# Recognizing a mixed greasy and charged surface on ThiS

A nonpolar patch surrounded by charges poses a double problem. A binder has to cover the hydrocarbon side chains while leaving each neighboring charge with either a partner or access to water. The site considered here, on the sulfur carrier protein ThiS from Staphylococcaceae, has this character: leucine, valine and phenylalanine lie among glutamates, lysines and an arginine, mostly on strands and loops.

Target sequence: MQCTVNGELHYFETDITIATLLDHLDVDDNRIVVEHNGELIKKSVFKQQEVKNNDRLELLEFVGGG

Starting design, a helical minibinder of 82 residues: MSEREIERATEELREGVKPLREYVMKAEEGDANPSEDRDNEREIASATALARALVRAGREPELVEEAVEAIAEARAKIRARQ

Structure prediction before any mutation:
Amino acid sequence: MQCTVNGELHYFETDITIATLLDHLDVDDNRIVVEHNGELIKKSVFKQQEVKNNDRLELLEFVGGG
Amino acid sequence: MSEREIERATEELREGVKPLREYVMKAEEGDANPSEDRDNEREIASATALARALVRAGREPELVEEAVEAIAEARAKIRARQ
């Protein structure tokens, strides 16, 4: 399975959830908004929503202080 | 974005979230009117664009989180009817 995250290709052995994807990328989900194939996804479904082959994700991070 | 543009986007998103939350509440009570689906799809699209702009500006994280939940829930209600 491959997907695009912020315009870059990533490869995984199996289909995974959004939560697992964020863990693999070492991304803190505390101040992030996820777009999955053009749709905003609420945090409560990150552990259930699957990322499938050729999916596109945009991870939108709030730029806070320093 | 200027401060005026951010303020305008903030107010527009706040106003756009309200009807989406009302729609979700009505749908959960069984009172949602199917004739509203096309208008709510337009509200979802507008709110999504505004939320994206505020994330890029680094502003209003609490409002943006509220908007994301309202958008996702409203979209789910429309799709459940289709």

The binder meets the target with its second and third helices. Each trial makes one or more replacements in the parent, meaning the best design so far, and is judged against it. All structures and outcomes here come from a model that predicts structure, and none has been tested by experiment.

## The contact with target K42

Trial 1 changes E to D at position 73, in the binder's third helix, and the variant comes out ahead in the prediction. Both acids form a salt bridge with target K42. Aspartate is shorter by a methylene group and may hold its charge in place with less freedom to lose, though the contacts themselves show no difference. D73 is carried forward.

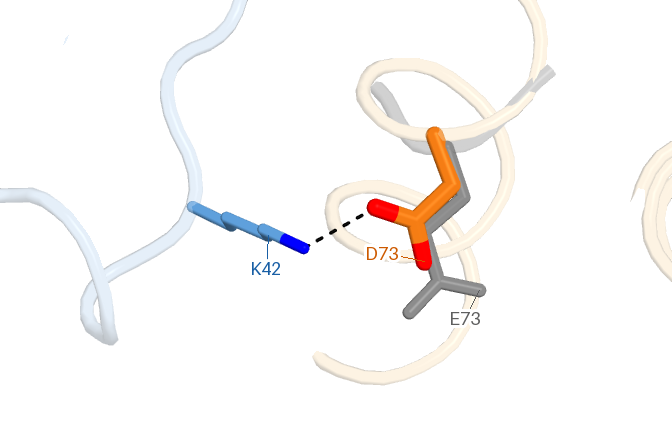
E to D at position 73 beside target K42, with the old side chain in gray, the new one in orange and the target in blue. These views use one predicted model apiece and draw its polar contacts as dashes; some don't hold up in repeat predictions, and the text doesn't count them.

Trial 2 changes A to S at position 72, next door, and the modelled interaction stays about the same. Serine rests against target K42 just as alanine does, and its hydroxyl makes no hydrogen bond to the target in this setting. The parent keeps A72.

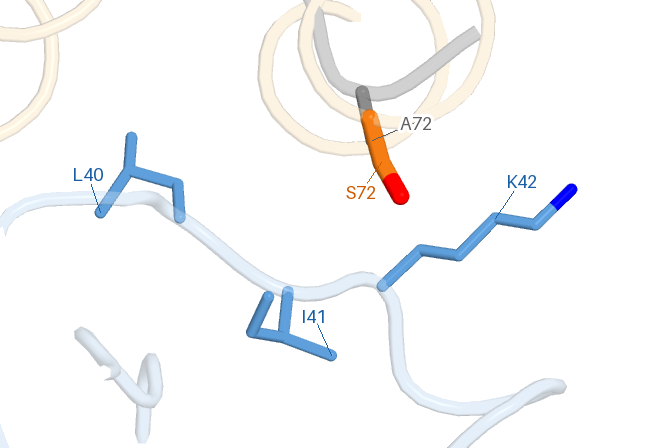
A to S at position 72, with target L40, I41 and K42.

## Around target F62 and beyond

Trial 3 changes V to R at position 55, in the second helix, and is predicted to be very harmful. Binder V55 nestles against target V33, L60 and F62, whereas with arginine the model finds no reliable placement for the binder. A long, charged side chain probably cannot fit this nonpolar spot or shed its water there at an acceptable cost. V55 stays.

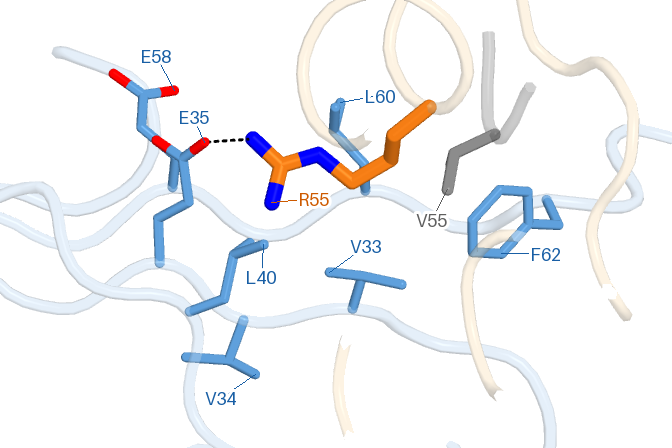
V to R at position 55, among target residues including V33, E35, L40, L60 and F62.

Trial 4 combines P to R at position 61, A to S at position 72 and R to N at position 75, all in the third helix. The result is a better predicted binder. Where P61 leans on target R31 and F62, the new arginine keeps the F62 contact and donates a hydrogen bond to the backbone of target N30, despite approaching the like charges of target R31 and K43.

Binder S72 now touches target I41 as well as K42 and hydrogen bonds to the K42 backbone. Binder N75 lies against target E39, where R75 has no lasting contact in the parent. Further packing appears between binder R52 and target L60, binder I71 and target L40, and binder D73 and target K42. The backbone hydrogen bonds plausibly help, but this trial cannot divide the credit. All three replacements enter the parent.

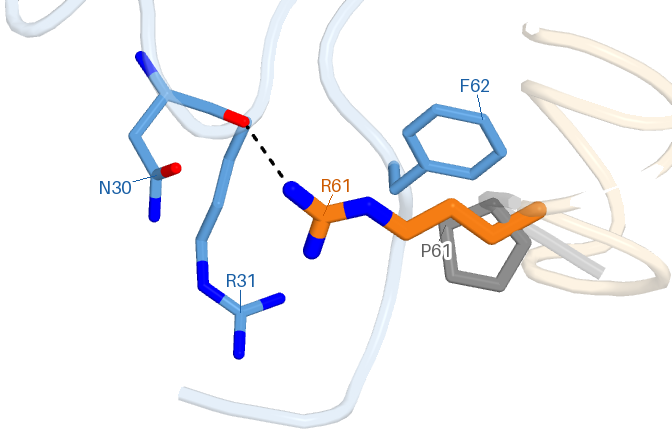
P to R at position 61, with target N30, R31 and F62.

Trial 5, V to I at position 24, is predicted to be harmless but brings no gain. The position belongs to the first helix, and neither side chain makes sustained contact with the target. The parent is unchanged.

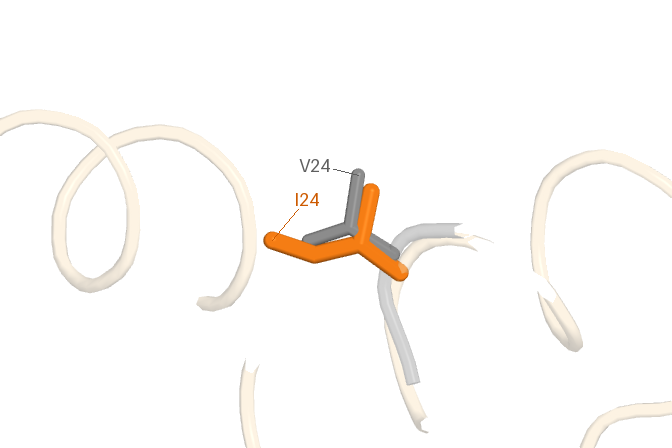
V to I at position 24, with no target residue near enough to draw.

## The target loop from E39 to K42

Trial 6 changes E to A at position 41, A to V at position 51 and R to K at position 79. The variant comes out about level in the prediction. Binder position 41, in the second helix, is off the interface. Further along that helix, V51 settles against target L40, which A51 only grazes, but binder R52 loses its contact with target L60. In the third helix, K79 preserves the salt bridge to target E39. Gain and loss may offset each other, and none of the replacements is kept.

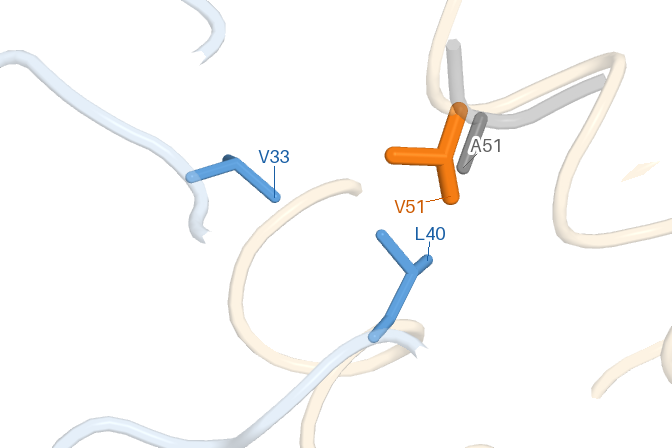
A to V at position 51, with target V33 and L40.

Trial 7 changes S to A at position 72, and the modelled interaction gets weaker. Alanine still touches target K42 but gives up the backbone hydrogen bond and the contact with target I41, while binder N75 parts from target E39. Read alongside trial 2, this suggests that the hydroxyl is useful only when the rest of the binder positions it to reach the target backbone. S72 is retained.

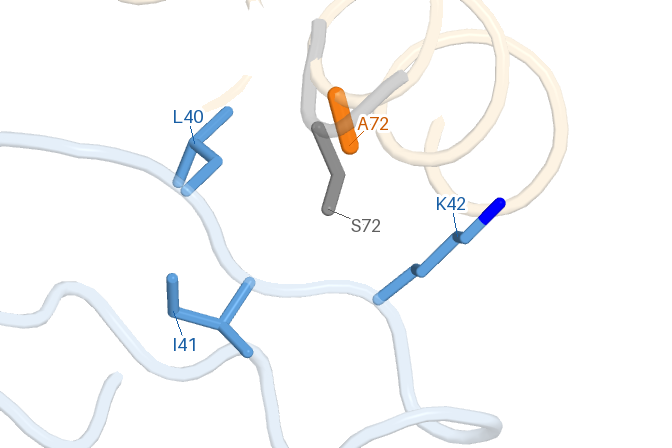
S to A at position 72, beside target L40, I41 and K42.

Trial 8 brings together A to L at position 51, D to A at position 73 and R to Q at position 79. By the model, this variant is far less likely to bind. Binder L51 only brushes target V33 and L40 despite its size. A73 loses both the salt bridge and the packing with target K42, and Q79 offers target E39 a hydrogen bond in place of an ion pair.

Nonpolar contacts also lapse between binder R52 and target L60, binder V55 and target V33, and binder V68 and target L40. Leucine may wedge the surfaces apart, the lost charges may loosen them, or both. The parent stands.

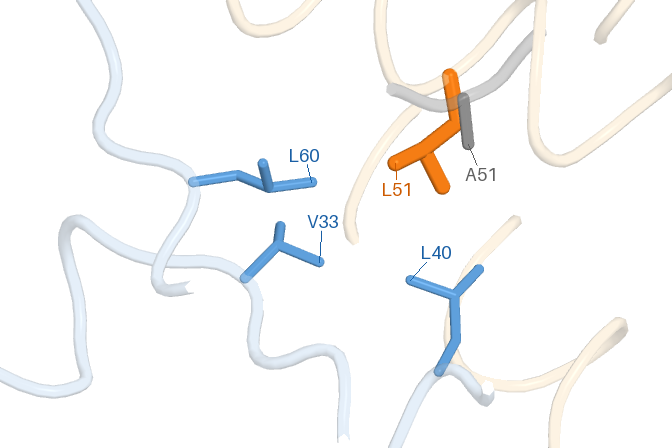
A to L at position 51, with target V33, L40 and L60.

Trial 9 changes M to P at position 1, A to I at position 9, N to T at position 33 and R to K at position 79. Together they are predicted to be helpful. Binder positions 1 and 33 lie in loops and position 9 in the first helix, all without persistent target contact before or after. Lysine pairs with target E39 as arginine does, and binder E69 stops touching target K42. These contacts do not explain the gain. All four replacements are carried forward.

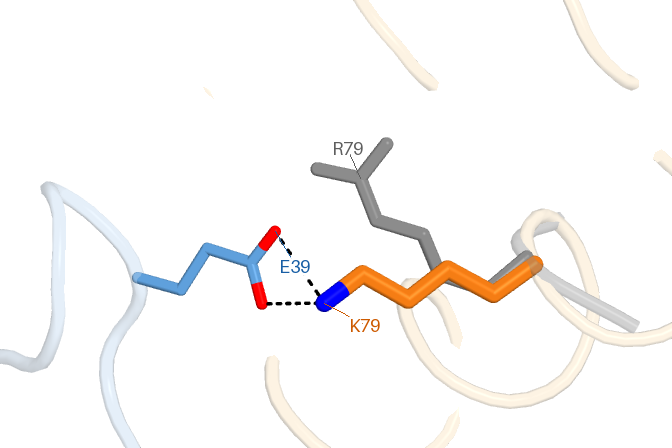
R to K at position 79, beside target E39.

## The binder's second and third helices

Trial 10 changes V to L at position 64, N to I at position 75 and K to T at position 79, and it comes out far behind in the prediction. In the parent, these third-helix residues span the site: V64 contacts target F62, while N75 touches target E39 and K79 forms a salt bridge with it. The variant has no dependable docked arrangement, so its contacts cannot be read. Crowding at target F62 and the loss of polar partners for target E39 are both possible causes. The replacements are dropped.

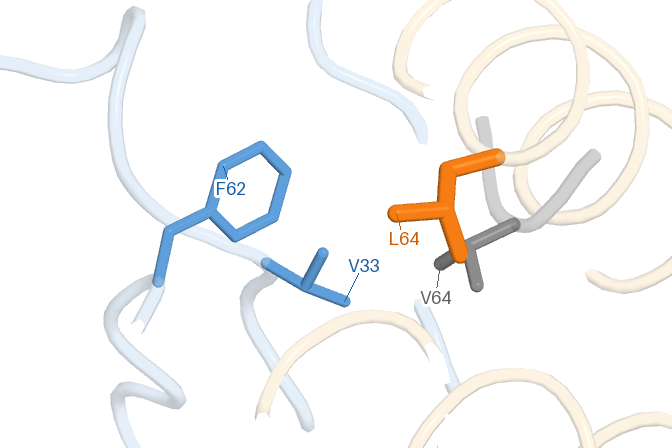
V to L at position 64, with target V33 and F62.

Trial 11 combines V to R at position 55, S to A at position 72 and N to R at position 75, giving a much poorer predicted binder. The model cannot place it with confidence. The replacements disturb the parent's contacts with the nonpolar patch, the target K42 backbone and target E39, respectively. Since R55 alone has a similar effect in trial 3, it is probably sufficient here. Nothing is kept.

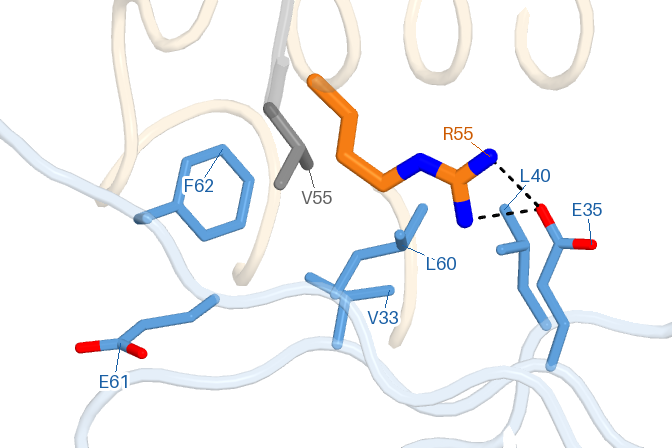
V to R at position 55, with target V33, E35, L40, L60, E61 and F62.

Trial 12 changes L to A at position 50 and leaves the modelled interaction essentially unchanged. Although this position is in the second helix, neither residue engages the target, so trimming the side chain removes no interface packing. The parent keeps L50.

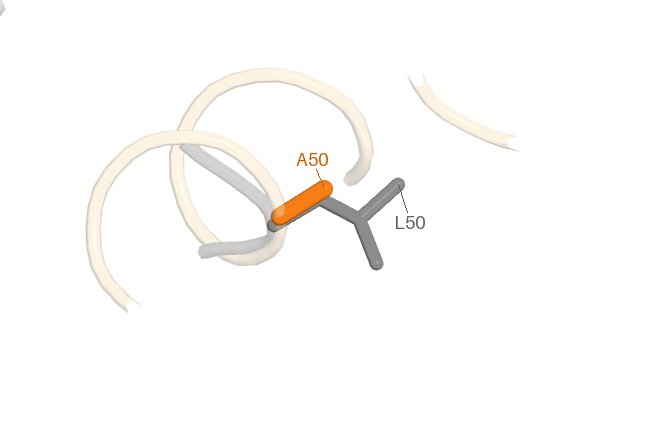
L to A at position 50, with no target residue within drawing range.

Trial 13 changes A to R at position 49, S to A at position 72, N to R at position 75 and K to R at position 79. The variant is less likely to bind, by the model. Position 49, in the second helix, stays clear of the target. Binder R75 maintains the packing against target E39, and R79 maintains the salt bridge.

Binder A72, however, loses target I41 and the hydrogen bond to the target K42 backbone. Binder D73 also stops packing against that lysine, while binder E69 begins to. The missing hydroxyl is a reasonable suspect in light of trial 7, although it is not isolated here. The parent is retained.

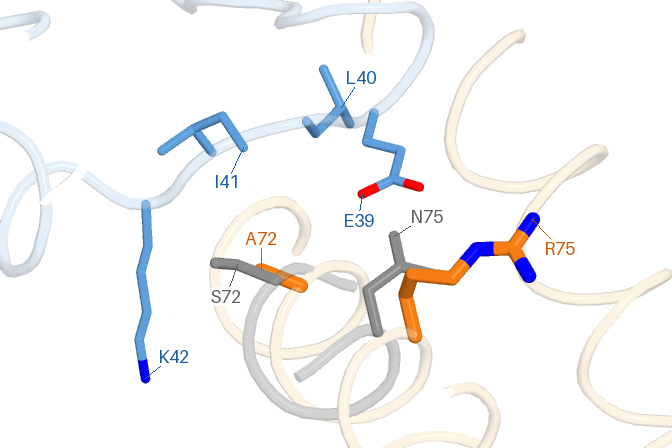
S to A at position 72 and N to R at position 75, along target E39, L40, I41 and K42.

Trial 14 changes V to R at position 55, R to P at position 61, S to A at position 72 and K to R at position 79. The modelled interaction gets much weaker, and no trustworthy complex emerges. Arginine again replaces the valine that meets the nonpolar patch, and neither P61 nor A72 can supply the parent's side-chain hydrogen bonds to the backbone of target N30 and K42. R79 seems a less likely cause, since it pairs with target E39 in other variants. All four replacements are discarded.

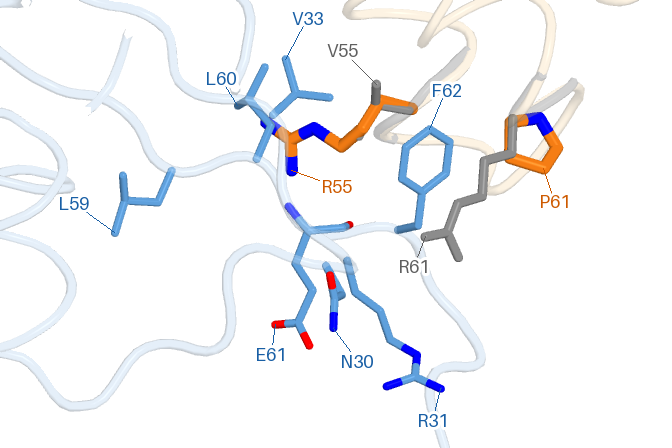
V to R at position 55 and R to P at position 61, laid onto the parent's pose near target residues including N30, R31, V33, L60 and F62.

## The periphery of the interface

Trial 15 changes V to I at position 24, E to D at position 36 and R to A at position 56, and the combination comes out ahead in the prediction. Binder position 24, in the first helix, and position 36, in the second, remain out of contact. Position 56, also in the second helix, only skims target V63 with either side chain. I24 makes no clear difference by itself in trial 5, and the contacts offer no explanation for this gain. All three replacements join the parent.

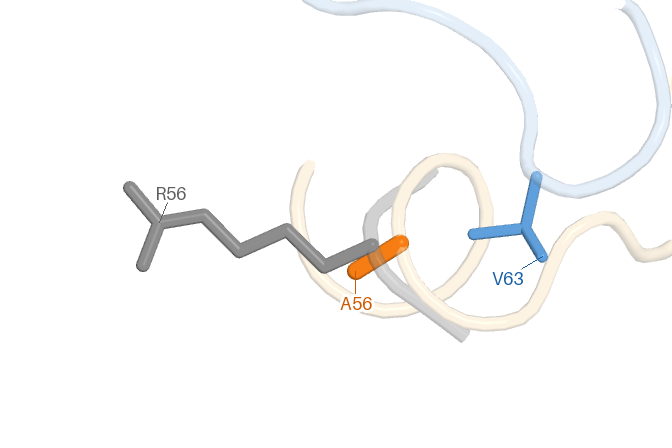
R to A at position 56, beside target V63.

Trial 16 changes E to A at position 41, L to A at position 50 and E to L at position 66. By the model, the variant is about as likely to bind as the parent. None of these positions, in the second and third helices, holds a contact with the target before or after. Binder E65 gains a salt bridge to target K43 without an overall benefit, perhaps because water competes well for these charges. The parent stays as it is.

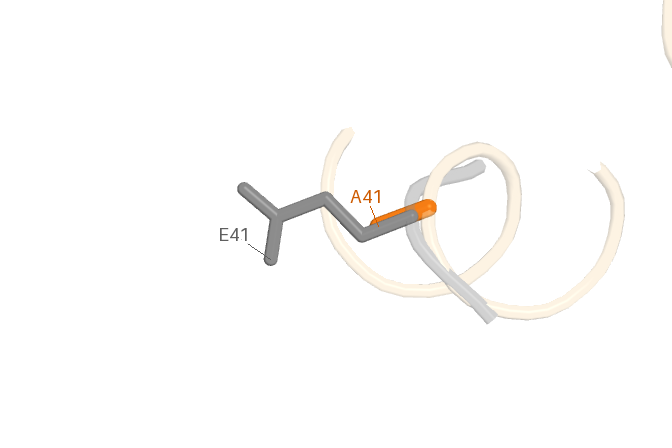
E to A at position 41, with no target residue close enough to show.

## The interface as a whole

The best design is the product of trial 15, which also carries the replacements of trials 1, 4 and 9. It is a far better predicted binder than the starting design, and its interface is modelled with confidence.

Final sequence: PSEREIERITEELREGVKPLREYIMKAEEGDATPSDDRDNEREIASATALARALVAAGRERELVEEAVEAISDANAKIKARQ

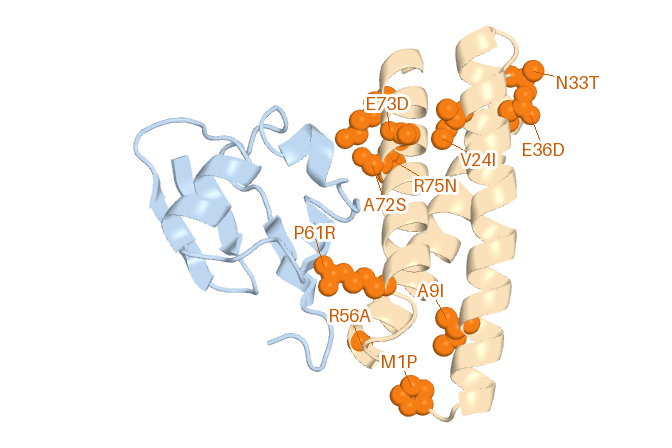
The whole final complex, with the target in pale blue, the binder in pale orange and the side chains that differ from the start as orange spheres.

At the center, the predictions favor compact, largely nonpolar side chains. Binder V55 covers target V33, L60 and F62 and also touches target E61. Binder V64 meets target F62, and binder T48, V68 and I71 gather around target L40, although those three are never varied.

Around this core, the predictions favor polar groups that reach a definite partner. Arginine at binder position 61 and serine at 72 hydrogen bond to the backbone of target N30 and K42, and the serine helps only in a setting where its bond forms. Aspartate is preferred to glutamate at position 73, opposite target K42. Binder R52 pairs with target E35, while asparagine at position 75 and a positive residue at 79 attend to target E39.

The clearest thing to avoid is arginine at position 55, followed by removal of the S72 hydroxyl once it is engaged. Leucine at position 51 or 64 and neutral residues at 73 or 79 also call for caution, though they appear only in combinations. What the model favors on this surface is a closely fitted nonpolar center, bordered by complementary charges and hydrogen bonds to the backbone of the target's loops.